Scientist: This site mixes greasy methionines and leucines with charged arginines and exposed backbone, across helices and an adjoining loop. How does a nanobody satisfy a surface like that? The target is an antibiotic biosynthesis monooxygenase from Sporichthya, possibly just one domain of it.

Target sequence: MLLVARVPGITDPTEFQAEAEAALAALATRPGWVSGRIGRALDDPDCWVLVCEWDDVGSGRRGLTTGAVRIAIMPLMARLPNEPGTFEIVSCA

Starting nanobody: EVQLQASGGGLVQAGGSLRLSCAASGSDFIVLAFAWYRQSPGKERELVAKSTVRGTSYADSVKGRFTISNDAAKNTVDLQMNSLKPEDTAVYYCNAEYLDFSGPDIDRKEVWGQGTQVTVSS

The predicted pose of the binder on its target:
């Protein structure tokens, strides 16, 4: 499963990075985690992207809803836009 | 779906105190913010206090008298109301903004609790 989210309007990048790194560290403790990345838009320094990958959809959902992880990821999740952000992986190269 | 259950309203004399409580229940969700609103007869519903991961805020009319507190582990929010005045008389509503993970995607939603009557007599 992929979680992909654009996070526009970041005016405090140090705070955002700290929140994102803490969330990724907590998620990485759960079974089925593959990787997490944060990126910055090349043409908009206030726009960031979060890309998370799990082995499958079940692992991703269990990781995101685990009680201990939930508190650690709340600051990052509160910044996410209200749009489709989770995807099934259908092809890899 | 997430549901909110509020409690703690009632009748109190001016200068007294009440504590309102609200609990969010459901499956596969994360609460992002809790808020308390109130509505007096003939008036629009107004924000009283809001608690988010980044802090709290209050309406000017209640600052120094009311305190919002949340417990993220329990998904609860309280409103401690001190030095109550007759103008604080209203129906109080809790509100939550949350992320819903129960569907095929993550959805940002809002939910309201039942109103609880607070009456402050002079």
């Amino acid at each position: 499963m992929l979680l992909v989210a654009r996070v526009p309007g970041i005016t405090d990048p140090t705070e955002f990075q700290a929140e994102a790194e803490a969330a990724l560290a907590a998620l990485a403790t759960r079974p089925g985690w593959v990787s997490g990345r944060i990126g910055r838009a090349l043409d908009d320094p206030d726009c960031w992207v979060l890309v998370c990958e799990w082995d499958d959809v079940g692992s991703g959902r269990r990781g995101l809803t685990t009680g201990a992880v939930r508190i650690a990821i709340m600051p990052l999740m509160a910044r996410l836009p209200n749009e489709p952000g989770t995807f099934e992986i259908v092809s890899c190269a | 779906e997430v549901q909110l259950q509020a409690s703690g309203g009632g009748l109190v004399q001016a200068g007294g105190s009440l504590r309102l409580s609200c609990a969010a229940s459901g499956s596969d969700f994360i609460v992002l913010a809790f808020a308390w609103y109130r509505q007096s007869p003939g008036k629009e519903r107004e924000l009283v206090a809001k608690s988010t991961v980044r802090g709290t805020s209050y309406a000017d009319s209640v600052k120094g008298r009311f305190t919002i507190s949340n417990d993220a582990a329990k998904n609860t929010v309280d409103l401690q109301m001190n030095s109550l005045k007759p103008e604080d008389t209203a129906v109080y509503y809790c509100n939550a903004e949350y992320l819903d993970f129960s569907g095929p995607d993550i959805d940002r939603k809002e939910v309201w609790g039942q109103g609880t009557q607070v009456t402050v007599s002079s």

Colleague: Burying nonpolar surface generally pays, provided the shapes fit and polar groups keep their partners. All the structures and binding outcomes here are predictions from modelled interfaces, not measurements. Numbering runs sequentially along each chain, with no antibody scheme.

Scientist: Would ordering L32F, in CDR1, give me a better binder than the starting design?

Colleague: No, a far worse one is predicted. The binder's L32 rests against target A78, on a helix. With phenylalanine there is no reliable docked arrangement to inspect, so I can only infer that the rigid ring is too bulky. Leucine stays.

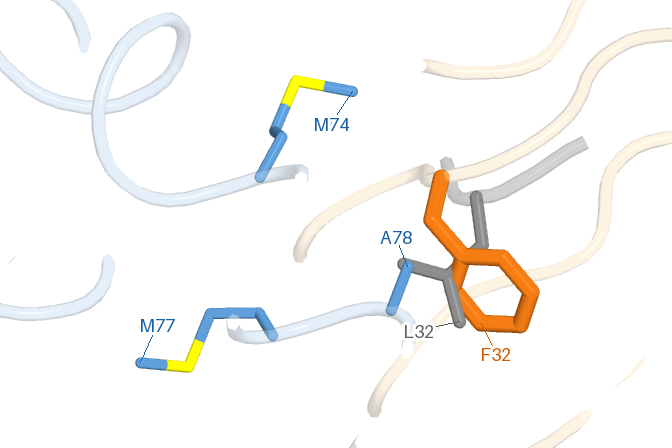
L32F near target M74, M77 and A78, with the old side chain gray, the new one orange and target residues blue. Only one of the repeated predictions is pictured each time, with dashes for its possible hydrogen bonds; the text goes by what most predictions agree on, which may be fewer bonds.

Scientist: For binding to the target, is L99W in CDR3 an upgrade or a downgrade?

Colleague: A large predicted upgrade. Leucine touches only target M77. Tryptophan keeps that contact, reaches L80 and P81 in the target's loop, and hydrogen-bonds to the M77 backbone. Its broad ring and NH donor seem well suited to nonpolar surface beside exposed backbone, although binder P104 loses a backbone bond to target T86. This becomes the working design.

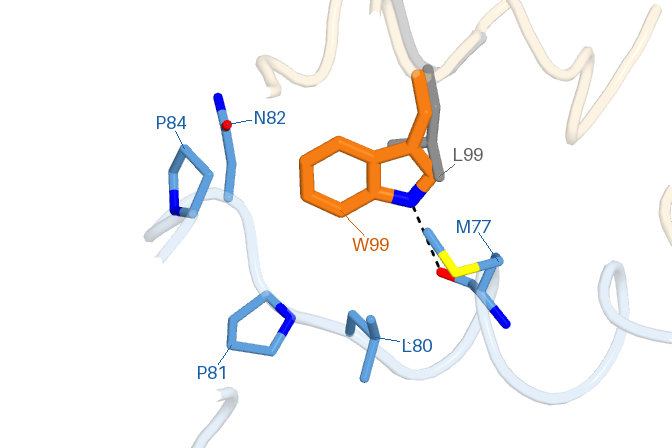
L99W with target M77, L80, P81, N82 and P84.

Scientist: What does L32G do to the binder's affinity?

Colleague: It lowers the predicted affinity sharply. In the working design, L32 lies against both M77 and A78 of the target, and the glycine design yields no trustworthy bound structure. Removing the side chain presumably leaves that patch uncovered and may loosen CDR1. We keep leucine.

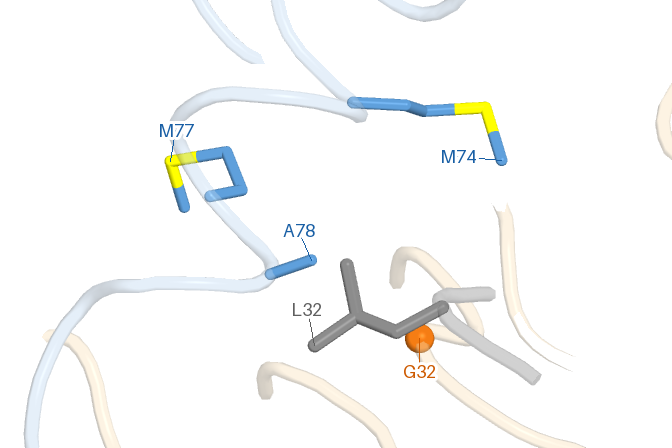
L32G beside target M74, M77 and A78.

Scientist: Would R108K in CDR3 hurt how this binder sticks?

Colleague: No, the prediction shows no real effect. Arginine hydrogen-bonds to the backbone of target A78 and L80. Lysine gives up the A78 bond but keeps the L80 one, along with the main-chain bond and close contact to target N82. Either long, positive donor apparently serves. The working design retains arginine.

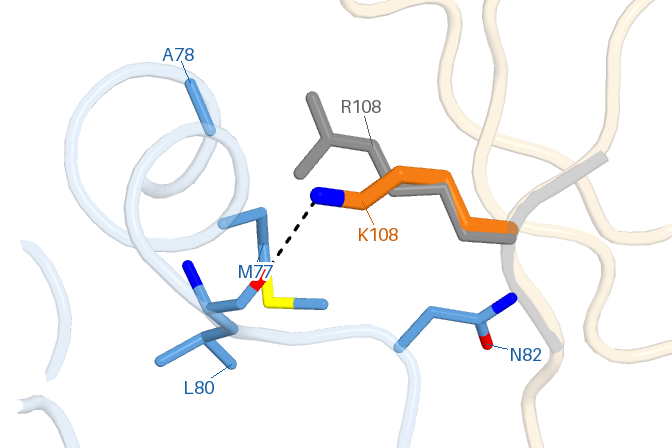
R108K with target M77, A78, L80 and N82.

Scientist: Would I get a better binder by ordering I106F, also in CDR3?

Colleague: Yes, a better one is expected. Isoleucine sits against target P84 and T86. Phenylalanine leaves P84, keeps T86 and extends to M1 and L64. The longer ring probably buries more nonpolar surface, bridging the target's strands and a helix. F106 joins W99 in the working design.

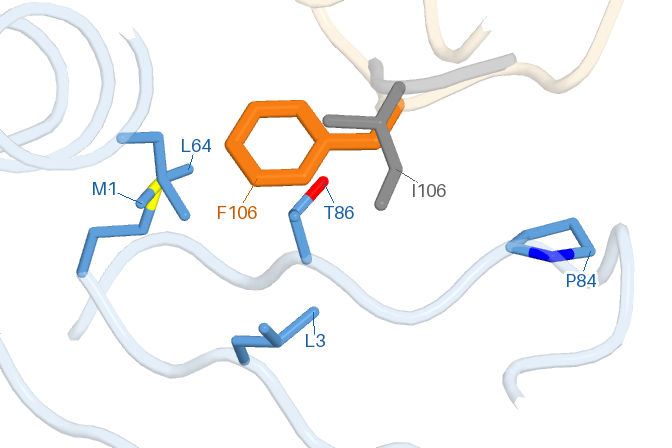
I106F among target M1, L3, L64, P84 and T86.

Scientist: Is F101W, in the same loop, an upgrade or a downgrade?

Colleague: A predicted downgrade. The binder's F101 nestles against target L64, T65 and M77, with a backbone hydrogen bond to R61. Tryptophan keeps that bond and L64, but trades T65 and M77 for M1, G60, R61 and T86. Meanwhile, binder F106 loses M1 and T86 and picks up M77. I infer that the larger ring displaces its neighbour, which new contacts elsewhere don't make up for. F101 stays.

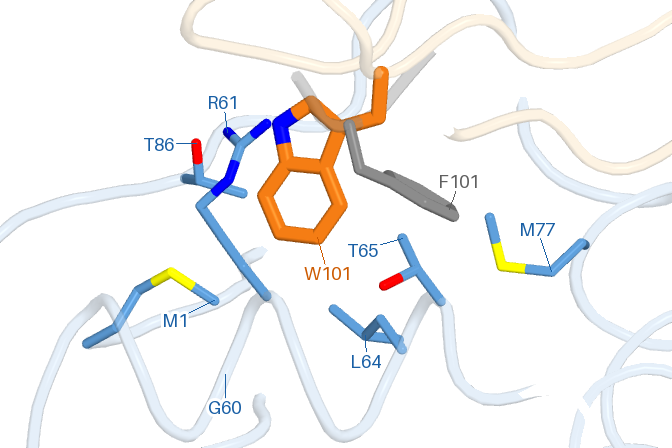
F101W with target M1, G60, R61, L64, T65, M77 and T86.

Scientist: How does D28Y in CDR1 affect affinity?

Colleague: It raises the modelled affinity. Aspartate only grazes target R61 and T65, forming no salt bridge despite its charge. Tyrosine lies against target R61 and R62, and binder F106 also gains contact with target V57. Arginine offers a greasy stem and a flat, positive tip, both plausible partners for an aromatic ring. Y28 enters the working design.

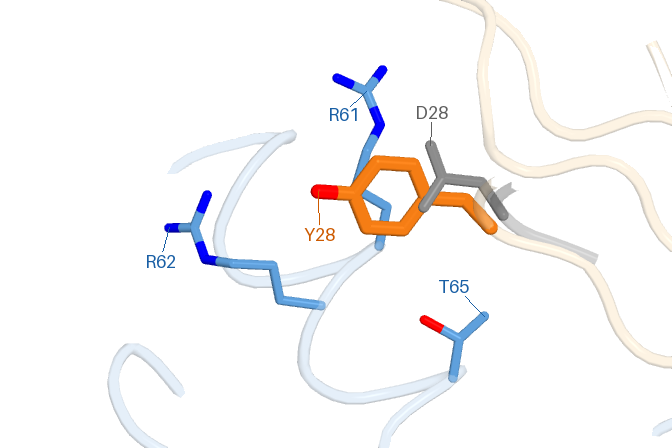
D28Y beside target R61, R62 and T65.

Scientist: Would F101P hurt binding?

Colleague: Yes, it's predicted to hurt badly. Of phenylalanine's contacts with target R61, L64, T65 and M77, proline keeps only T65, and the backbone bond to R61 disappears. Farther away, binder R54 loses its salt bridge to target E19, and binder L32 leaves target A78. Proline covers less surface and constrains the backbone, which may shift the whole nanobody despite a few new contacts. We keep F101.

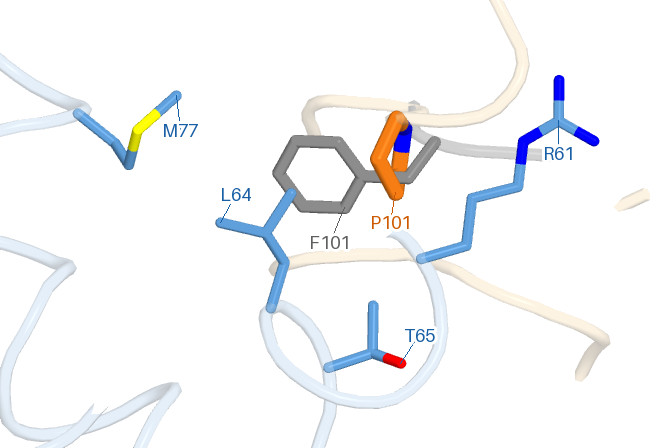
F101P with target R61, L64, T65 and M77.

Scientist: Would ordering Y28G give me a better binder than I have now?

Colleague: No, a worse one, by the prediction. Glycine abandons target R61 and R62 and merely brushes T65, while binder F106 loses target V57. Like the original aspartate, it makes little contact here, which supports the idea that the ring itself contributes. Tyrosine stays.

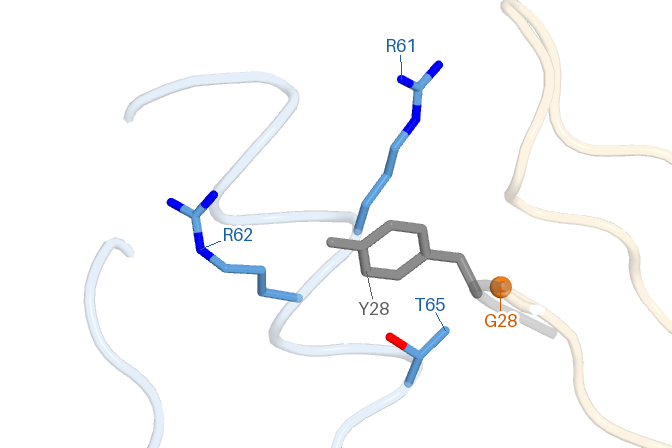
Y28G near target R61, R62 and T65.

Scientist: And D105N in CDR3, upgrade or downgrade?

Colleague: Neither; it's modelled as a sideways move. Aspartate and asparagine both hydrogen-bond to target T86, so the negative charge looks unnecessary. The working design keeps D105.

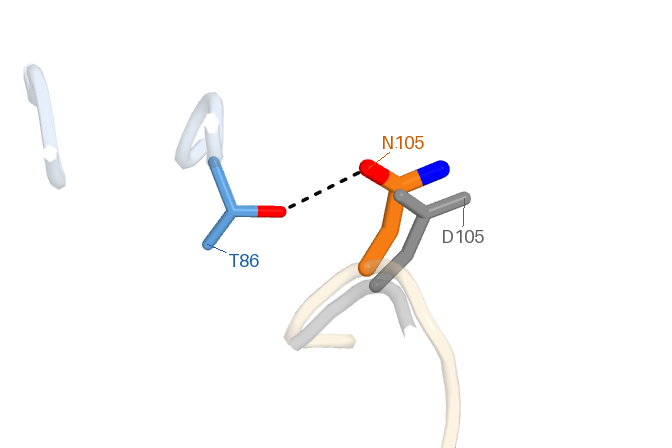
D105N beside target T86.

Scientist: What does S102D, in that same loop, do to affinity?

Colleague: Nothing meaningful; predicted affinity holds steady. Serine skims target R61. With aspartate there is a backbone hydrogen bond to R61, but no salt bridge. Placing an acid near an arginine doesn't guarantee that their charges pair. Serine remains.

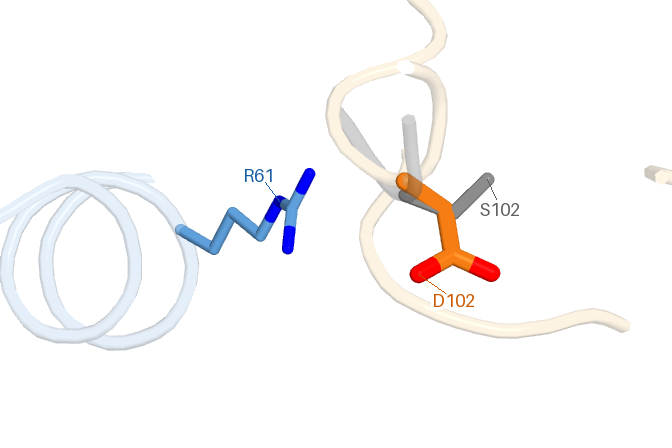
S102D beside target R61.

Scientist: Would W99N weaken the binder's hold?

Colleague: Yes, a large loss is predicted. Tryptophan now covers target M77, L80, P81 and P84 and hydrogen-bonds to the M77 backbone, whereas asparagine scarcely reaches M77. Binder L32 also loses target A78, and binder N75 and G103 lose their bonds to target R70 and R61. New backbone bonds from binder P104 to target G85 and T86 don't rescue it. Asparagine can donate hydrogen bonds too, but presumably lacks the necessary reach and nonpolar area. W99 stays.

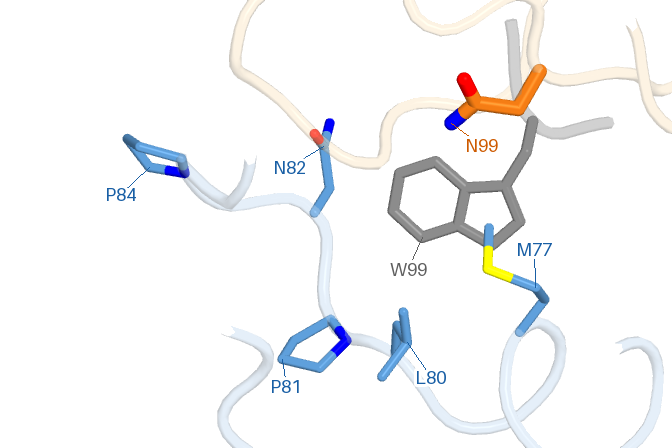
W99N with target M77, L80, P81, N82 and P84.

Scientist: If I ordered L32N, would I have a better binder?

Colleague: No, it's expected to be worse. Asparagine is close to leucine in size, but makes only glancing contact with target M77 and A78, and binder R108 loses its bond to the A78 backbone. Taken with phenylalanine and glycine, that suggests the position needs both moderate size and a nonpolar surface. Leucine remains.

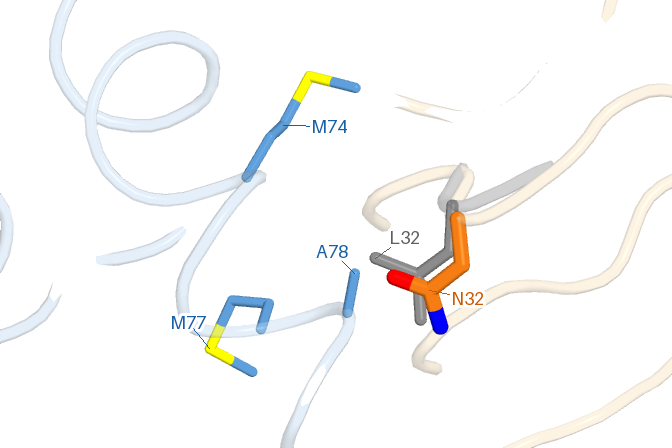
L32N near target M74, M77 and A78.

Scientist: Is G103N in CDR3 a step up or down?

Colleague: Neither, in the prediction. Glycine's backbone hydrogen bond to target R61 gives way to a faint contact, and binder F106 loses target V57. The contacts don't explain why this costs so little, though neither interaction looks essential. The working design keeps glycine.

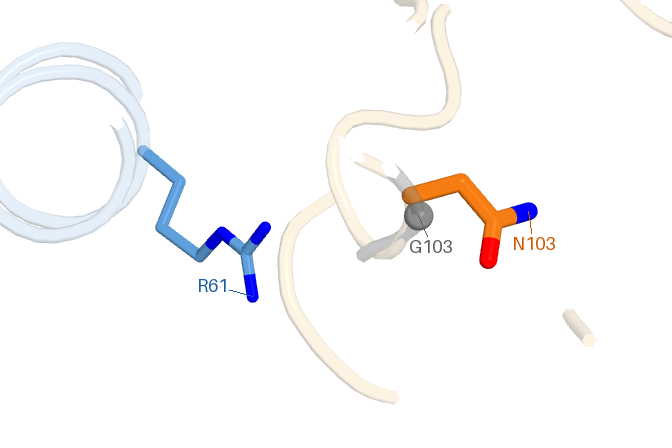
G103N beside target R61.

Scientist: What happens to affinity with F106S?

Colleague: The computed affinity falls. Phenylalanine spans target M1, V57, L64 and T86. Serine keeps only T86 of these, adding a main-chain bond to it and a hydrogen bond to the target's G85 backbone. Binder W99 also loses target P84, and binder F101 swaps target T65 for T86. Hydrogen bonds that water could equally supply are probably a poor exchange for buried nonpolar surface. F106 stays.

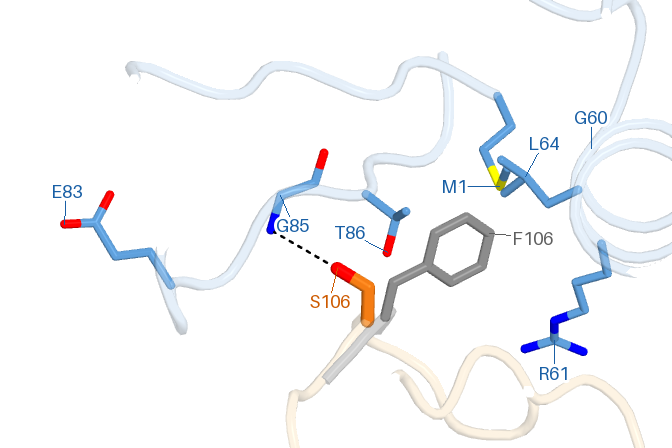
F106S with target M1, G60, R61, L64, E83, G85 and T86.

Scientist: Would D105S hurt how the binder sticks?

Colleague: No, it's predicted to make no real difference. Aspartate's hydrogen bond to target T86 dwindles to a light touch with serine. Since asparagine is tolerated too, neither the charge nor that bond seems to matter much. D105 remains.

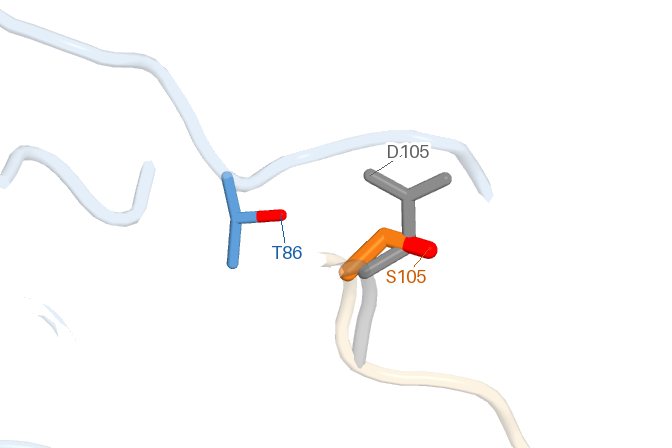
D105S beside target T86.

Scientist: Which design comes out best overall?

Colleague: The one carrying D28Y, L99W and I106F. It is predicted to bind far better than the start, and its modelled interface is a confident one.

Final nanobody: EVQLQASGGGLVQAGGSLRLSCAASGSYFIVLAFAWYRQSPGKERELVAKSTVRGTSYADSVKGRFTISNDAAKNTVDLQMNSLKPEDTAVYYCNAEYWDFSGPDFDRKEVWGQGTQVTVSS

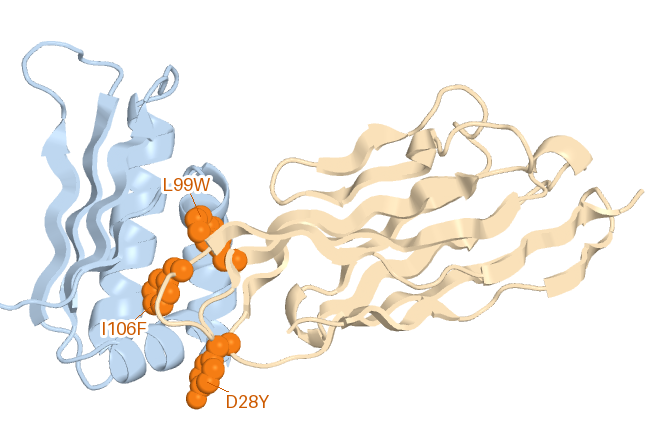
The final complex, with the target pale blue, the binder pale orange and the side chains that differ from the start as orange spheres.

Scientist: So what does this target want from a binder?

Colleague: The predictions favor aromatic rings fitted to particular patches. In CDR3, that means tryptophan at 99 over target M77 and the following loop, phenylalanine at 101 against target R61, L64, T65 and M77, and phenylalanine at 106 reaching target M1 and L64. In CDR1, they favor tyrosine at 28 against target R61 and R62, and a medium-sized aliphatic residue, leucine, at 32 against target M77 and A78.

The polar positions look more forgiving. Binder 108 takes arginine or lysine, and the substitutions at 102, 103 and 105 change little. Binder I30, V53, R54 and framework residues 72, 73 and 75 also touch the target, but their preferences are untested.

The predictions argue against extra bulk at 32 or 101, proline at 101, and small or polar replacements for the side chains at 28, 32, 99 and 106. On this surface, they favor well-fitted nonpolar contact over added charge or extra hydrogen bonds alone.